Binder replacements against a betaproteobacterial STAS domain-containing protein

The target was a STAS domain-containing protein from Betaproteobacteria.

Target sequence: MPITHSINNELCTISISGEISLYTAKLTQEALLELLQSEKKINLDLSEVHEIDSAGIQLLISLKKYAYAKDIALQFHGHSQCVLDVIDLYNIAAELGDPLVLTQR

Starting minibinder sequence: NLREPYREFIQALLNNDDVKEAFEEFREFLRKMLKKAKGKQKPKVPKIKKEIEKMLKLQEEILEEIKEEKN

Co-folded model of the target and the binder:
Amino acid sequence: MPITHSINNELCTISISGEISLYTAKLTQEALLELLQSEKKINLDLSEVHEIDSAGIQLLISLKKYAYAKDIALQFHGHSQCVLDVIDLYNIAAELGDPLVLTQR
Amino acid sequence: NLREPYREFIQALLNNDDVKEAFEEFREFLRKMLKKAKGKQKPKVPKIKKEIEKMLKLQEEILEEIKEEKN
């Protein structure tokens, strides 16, 4: 489960690649919580996520709630097509995909 | 055992007062999605429906195990 990060001007950008799922949820949570404890602004880049299931969705929601409770600015962006498909099927854009109309590169 | 990492994930959520309600809200959300999915026409609905049913069952089993450990 590849997770990388870089810090640029107080912003920590975390990239997850591969799978956010039942199989990887604990390791993913542990890695992300460590970074959330040390940074105040985090962008989670989801562009390389190739598979996500209900456990992965639950993880993303719990991270948002945790960050909110700790006054950490956590934003998701770069949603891959598979993540967008799941968000659309689960109708959870307000929680995870803000803003889904986002990237105009 | 791939179940154990997810169990530890749930345990961590339940032990955190800031997020433990999110777990229960997510379960209700999944149940509502199953009701809506009965009429849905999207190509992936049958696969997502199966996944949601399996997840709710697994969550219930894990919750029972956690309750038994507190006894």

All structures and outcomes described here are computed predictions, and none was measured in the laboratory.

Step 1. With F26->E and M33->L together in the binder's second helix, the variant underperformed the starting design in silico. F26 had rested against target S54, I57, Q58 and I61, and M33 against target Y90. The variant could not be placed reliably on the target, so its contacts are unknown. Putting a carboxylate against two isoleucines was the likelier problem, although this pair did not separate the two effects. The starting design remained the baseline.

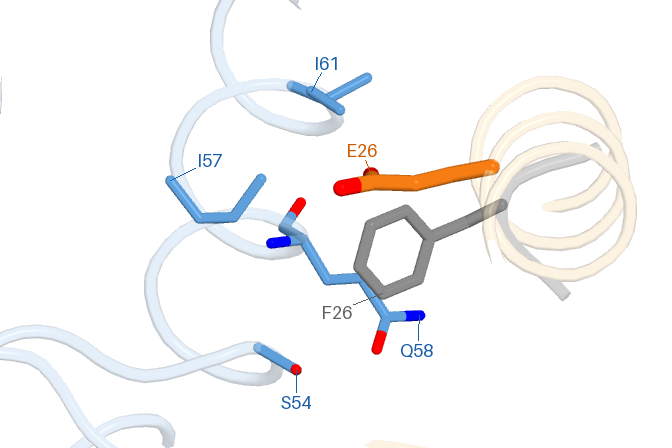
Binder F26->E, overlaid on the earlier design's pose near target S54, I57, Q58 and I61, with the old side chain gray, the new one orange and target residues blue. Only one of the repeated predictions is pictured each time, with dashes for its possible hydrogen bonds; the description keeps to bonds found in a majority of the models.

Step 2. Replacing A12->S in the first helix and K36->A in the second improved predicted binding. A12 had only grazed target Q29, whereas serine hydrogen-bonded to it and also met target K26. K36 had been marginally in touch with target N91, and alanine found no lasting partner. Elsewhere, binder E8 lost its salt bridge to target K26. A small hydroxyl suits a neighbouring glutamine amide and may have paid for that loss, but neither replacement was tried alone. Both entered the baseline.

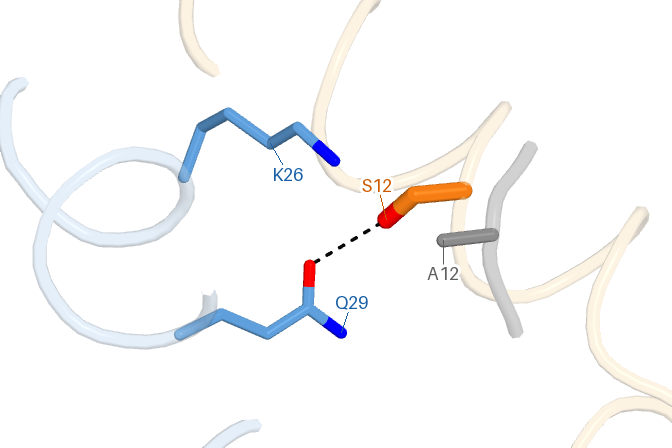
Binder A12->S beside target K26 and Q29.

Step 3. L2->E, in the binder's N-terminal loop, left predicted binding essentially unchanged. Leucine and glutamate each made only glancing contact with target Y23, so there was probably little hydrophobic burial to give up. A salt bridge between binder K42 and target D88 also disappeared, at no evident cost. The baseline kept leucine.

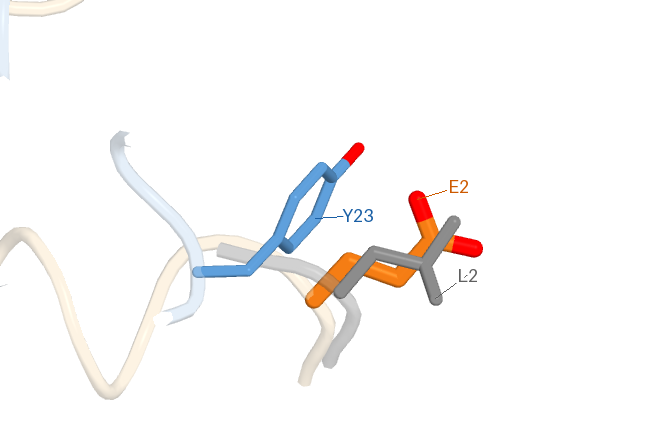
Binder L2->E next to target Y23.

Step 4. Predicted binding was reduced by L13->M in the first helix combined with F26->V. Methionine lay against target Q58 just as leucine had. Valine still reached target Q58 and I61 but fell short of S54 and I57. Binder E51 also lost its contacts with target D53 and the backbone of S54, while binder Q59 gained a hydrogen bond to target Q58. The short, branched valine may have left part of the ring's site empty, though a contribution from methionine could not be excluded. Neither replacement was kept.

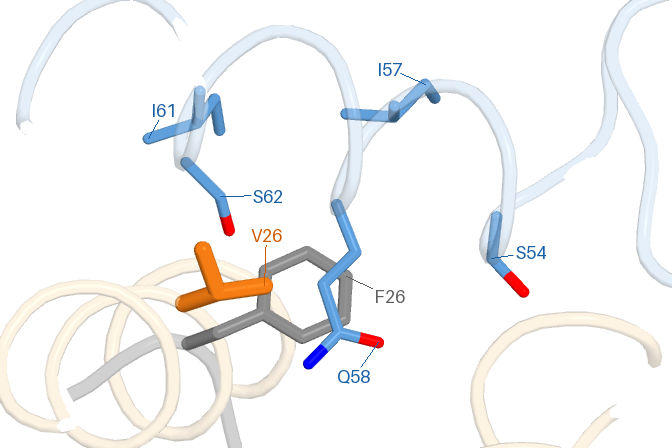
Binder F26->V with target S54, I57, Q58, I61 and S62.

Step 5. The F9->W variant underperformed the baseline by a wide margin in silico. From the first helix, F9 had fitted among target A25, K26, Q29, Q58 and L59, spanning two target helices. With tryptophan, no dependable model of the complex emerged. Since both side chains are aromatic, the likely difficulty was shape: a site that holds a phenyl ring snugly may have no room for an indole. F9 stayed.

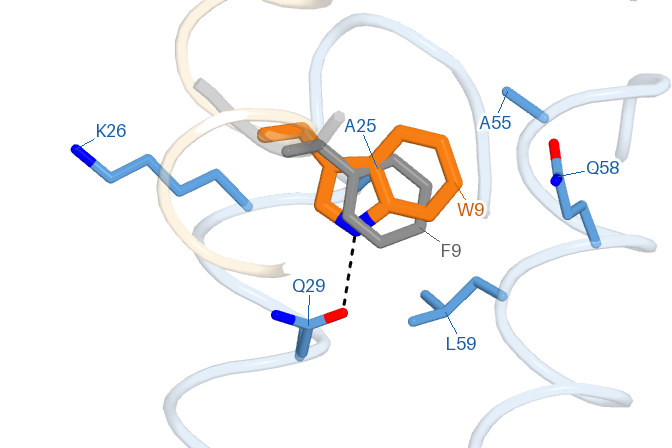
Binder F9->W among target A25, K26, Q29, A55, Q58 and L59.

Step 6. After L30->E in the second helix and I48->L in the third, predicted binding was about the same. Position 30 only skimmed target S54 with either side chain, which may be why a charge was tolerated there. Leucine at 48 preserved the isoleucine's contacts with target L89 and Y90, suggesting that this hydrophobic surface accepted either branching pattern. The salt bridge from binder K42 to target D88 was again lost. The baseline was not altered.

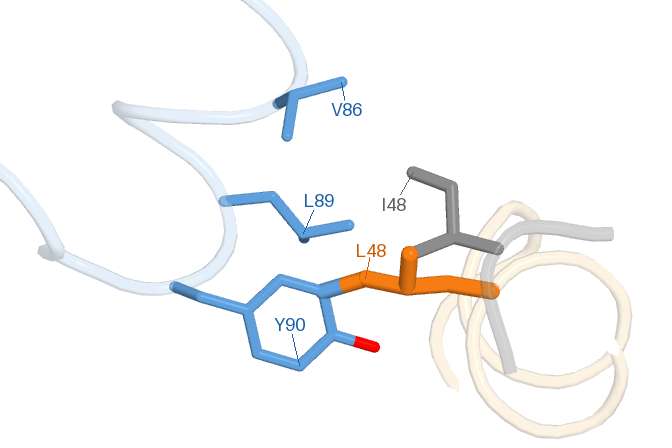
Binder I48->L facing target V86, L89 and Y90.

Step 7. Pairing Y6->Q in the first helix with F26->E sharply reduced predicted binding. Y6 had lain against target L22 and A55, with a main-chain hydrogen bond to L22, and F26 had covered the target patch around I57 and I61. The variant's position on the target was too uncertain to assign new contacts. Two aromatic rings had given way to polar side chains at once, plausibly weakening both sites, but the damage could not be apportioned. Both replacements were dropped.

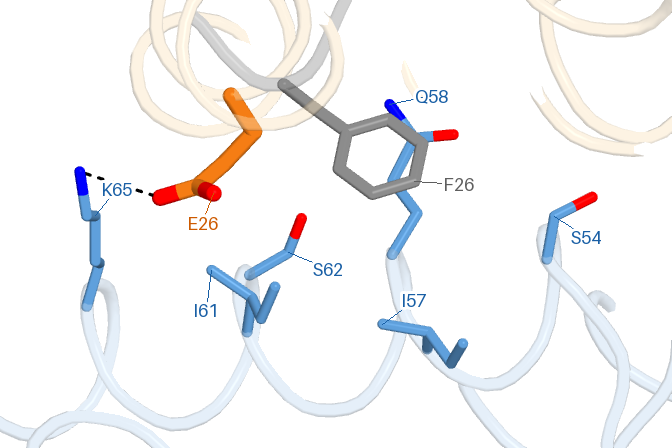
Binder F26->E near target S54, I57, Q58, I61, S62 and K65.

Step 8. L58->Q, in the third helix, underperformed badly in silico. Binder L58 had made only a fringe contact with target L22, yet the glutamine variant had no well-defined bound arrangement. So slight a contact does not explain the result. The leucine may have helped hold the binder's own helices together, a job that a polar amide would do poorly. It remained in the baseline.

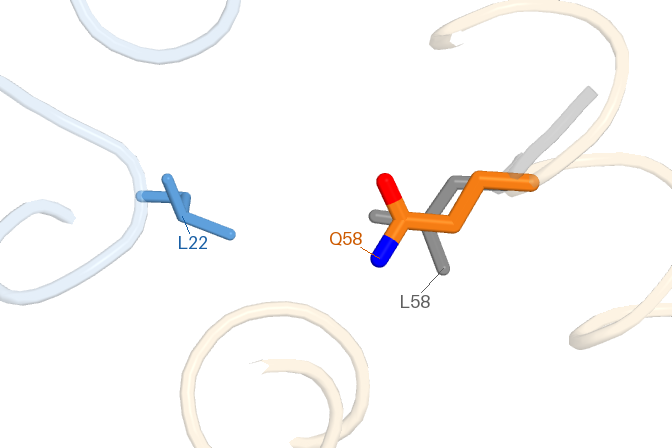
Binder L58->Q close to target L22.

Step 9. The variant carrying M33->L and, in the third helix, V45->L outperformed the baseline in silico. Methionine had touched target Y90, while leucine at 33 engaged L89 and A93 as well. Position 45 met target L89 both before and after, and binder F29 gained a contact with target A93. Fuller nonpolar coverage of this part of the target was a reasonable explanation, though the credit belonged to the pair. The result also pointed toward glutamate as the trouble in step 1. Both leucines were carried forward.

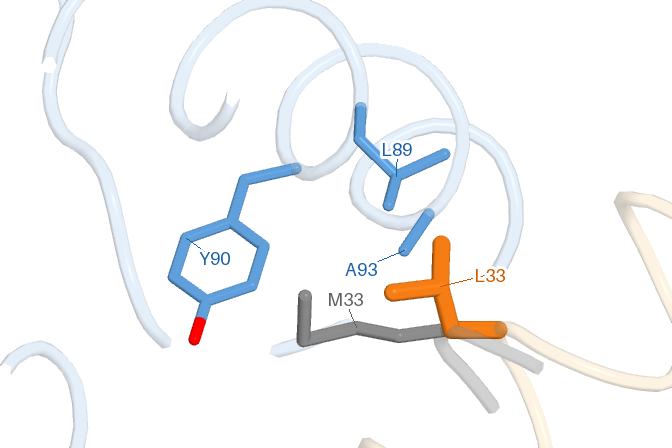
Binder M33->L alongside target L89, Y90 and A93.

Step 10. Predicted binding improved with E25->N in the second helix. Glutamate had formed a salt bridge with target K65, whereas asparagine made no persistent contact with the target. The salt bridge from binder D18 to target K70 went too. These losses do not account for a gain, although exposed ion pairs often contribute little because water competes for both charges. N25 became part of the baseline.

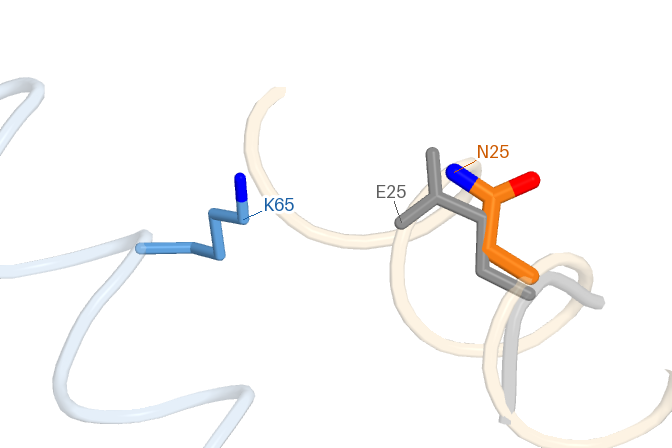
Binder E25->N opposite target K65.

Step 11. Combining F26->A with K40->S, in the loop after the second helix, reduced predicted binding. Alanine contacted target Q58, I61 and S62 but not S54 or I57, and serine gave up the lysine's contact with target L96. The whole binder shifted: its D18 moved against target Y66 and K70, while its F9 came away from target Q58 and L59. Removing the ring at 26 may have unseated the neighbouring helix too, but the loop replacement could also have contributed. The baseline stood.

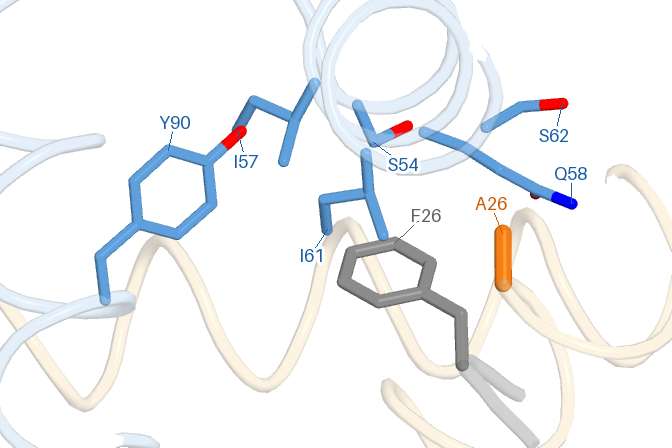
Binder F26->A with target S54, I57, Q58, I61, S62 and Y90.

Step 12. On its own, Y6->K caused a large drop in predicted binding. Tyrosine had covered target L22 and A55, and the lysine variant yielded no trustworthy placement. A flexible, charged chain is presumably a poor substitute for a flat ring over these nonpolar residues, a reading also compatible with the glutamine variant in step 7. Y6 was retained.

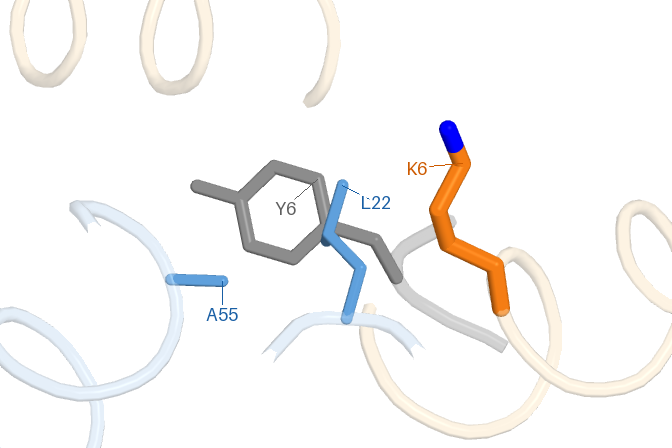
Binder Y6->K by target L22 and A55.

Step 13. F26->E, this time alone, greatly reduced predicted binding. The phenylalanine had again been seated on target S54, I57, Q58 and I61, and once more the glutamate variant could not be positioned with any certainty. This showed that the replacement was harmful without either of its partners from steps 1 and 7. It probably combined the loss of hydrophobic contact with the cost of stripping water from a charge. The baseline kept F26.

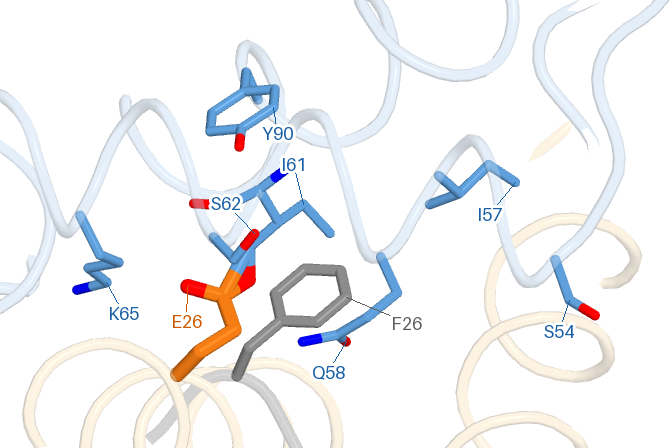
Binder F26->E amid target S54, I57, Q58, I61, S62, K65 and Y90.

Step 14. With K32->P in the second helix, the design underperformed in silico. Neither lysine nor proline had a stable contact with the target, but binder V19 lost touch with target K65, and binder A36 with target L96. Proline lacks the backbone NH needed for helical hydrogen bonding, so it may have distorted the helix and displaced residues on either side. The replacement was discarded.

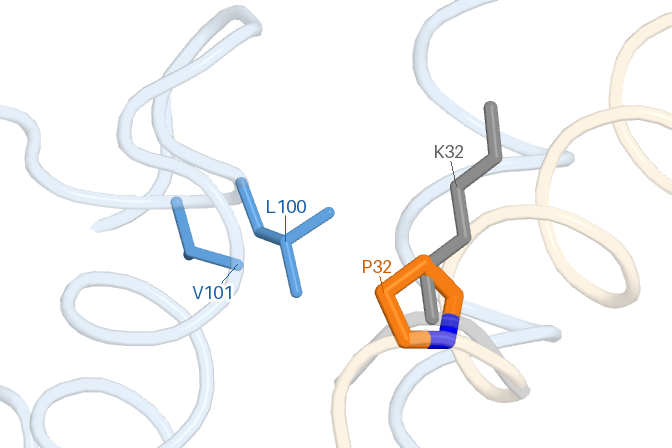
Binder K32->P in the vicinity of target L100 and V101.

Step 15. L2->R outperformed the baseline in silico. Leucine by now lay against target Y23, and arginine did the same. The new contacts arose farther away, where binder F26 reached target Y90 and L100, and binder L30 reached Y90. A guanidinium group can interact favorably with an aromatic face, which might explain why arginine helped where glutamate had been neutral. That would not by itself explain the distant contacts. R2 was adopted into the baseline.

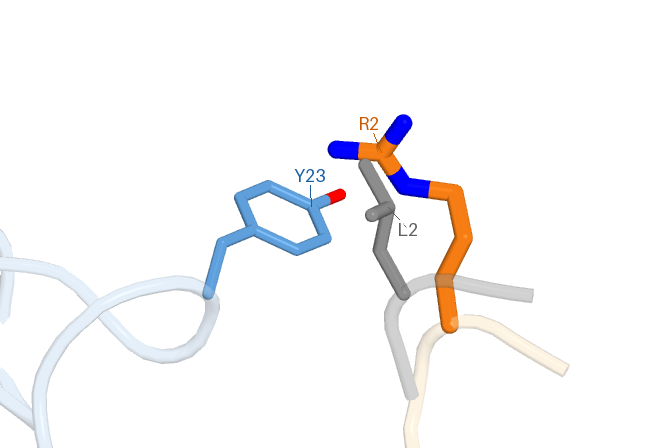
Binder L2->R next to target Y23.

Step 16. Predicted binding fell with V19->L, in the loop joining the first two helices. Valine had nestled against target S62, K65 and Y66, but leucine kept only S62, and binder D18 lost its contact with target A69. The longer side chain probably fitted this spot less well and eased the loop away from the target helix. Valine stayed in the baseline.

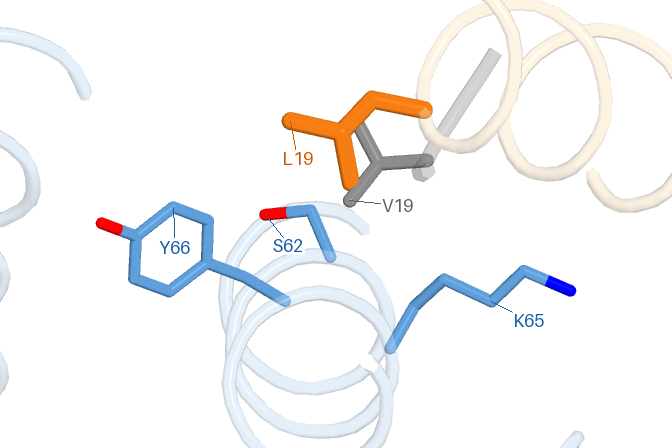
Binder V19->L against target S62, K65 and Y66.

Step 17. F26->V, now without a second replacement, reduced predicted binding severely. Phenylalanine had spanned target S54, I57, Q58, I61, Y90 and L100, whereas valine reached only Q58 and I61. Binder L30 and I52 also lost target Y90, and new contacts from binder L33 and M55 did not compensate. Together with the alanine and glutamate variants, this suggested that the site needed the reach of a large nonpolar side chain, and that hydrophobicity alone was insufficient. The baseline was left as it was.

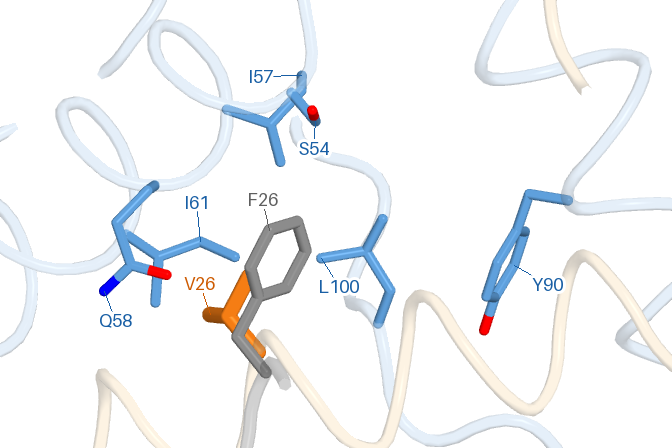
Binder F26->V surrounded by target S54, I57, Q58, I61, Y90 and L100.

Step 18. The combination of F29->E in the second helix and I52->L in the third underperformed in silico. F29 had contacted target Y90, A94 and L100, and glutamate held on to none of them. Leucine at 52 only brushed target Y90, against which isoleucine had sat firmly. Binder F26 also lost target L100, and binder K44 its salt bridge to target D85. Both replacements thinned the nonpolar contact around target Y90, so either could have been responsible. Neither was kept.

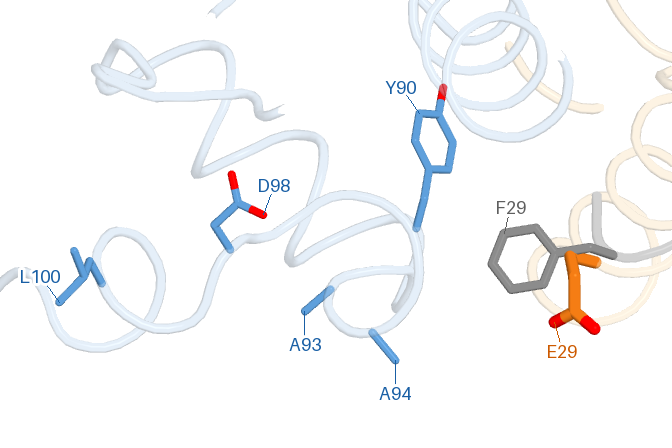
Binder F29->E near target Y90, A93, A94, D98 and L100.

The best design overall was the baseline reached in step 15, carrying L2->R, A12->S, E25->N, M33->L, K36->A and V45->L. It far outperformed the starting design in silico, and its interface was modelled with confidence.

Final minibinder sequence: NRREPYREFIQSLLNNDDVKEAFENFREFLRKLLKAAKGKQKPKLPKIKKEIEKMLKLQEEILEEIKEEKN

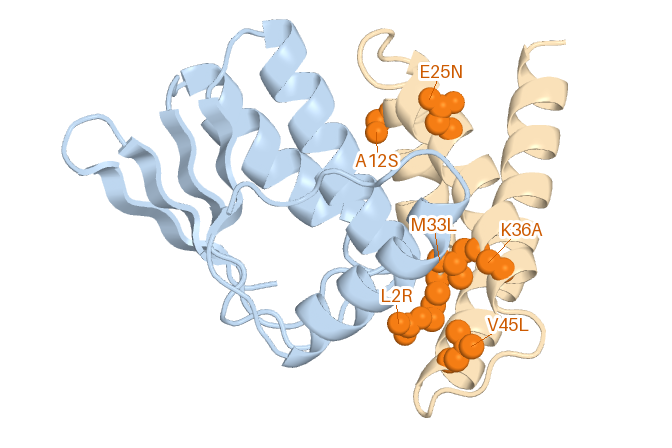
The whole final complex, with the target pale blue, the binder pale orange and the side chains that differ from the start as orange spheres.

Against this target, the predictions favored an interface built on aromatic binder residues: Y6 over target L22 and A55, F9 between target A25 and L59, and F26 reaching from target I57 and I61 to Y90 and L100. They also favored nonpolar side chains around target L89, Y90 and A93, supplied by binder F29, L33, I48 and I52, although these positions were varied only in pairs. At the edges, the preferred binder residues were a compact valine at 19, arginine at 2 beside target Y23 and, as part of a pair, serine at 12 within hydrogen-bonding reach of target Q29. The salt bridges to target K65 and K70 appeared dispensable. The predictions argued against charged or polar replacements for the binder's interface rings, smaller side chains at 26, larger ones at 9 or 19, glutamine in place of L58, and proline within the second helix.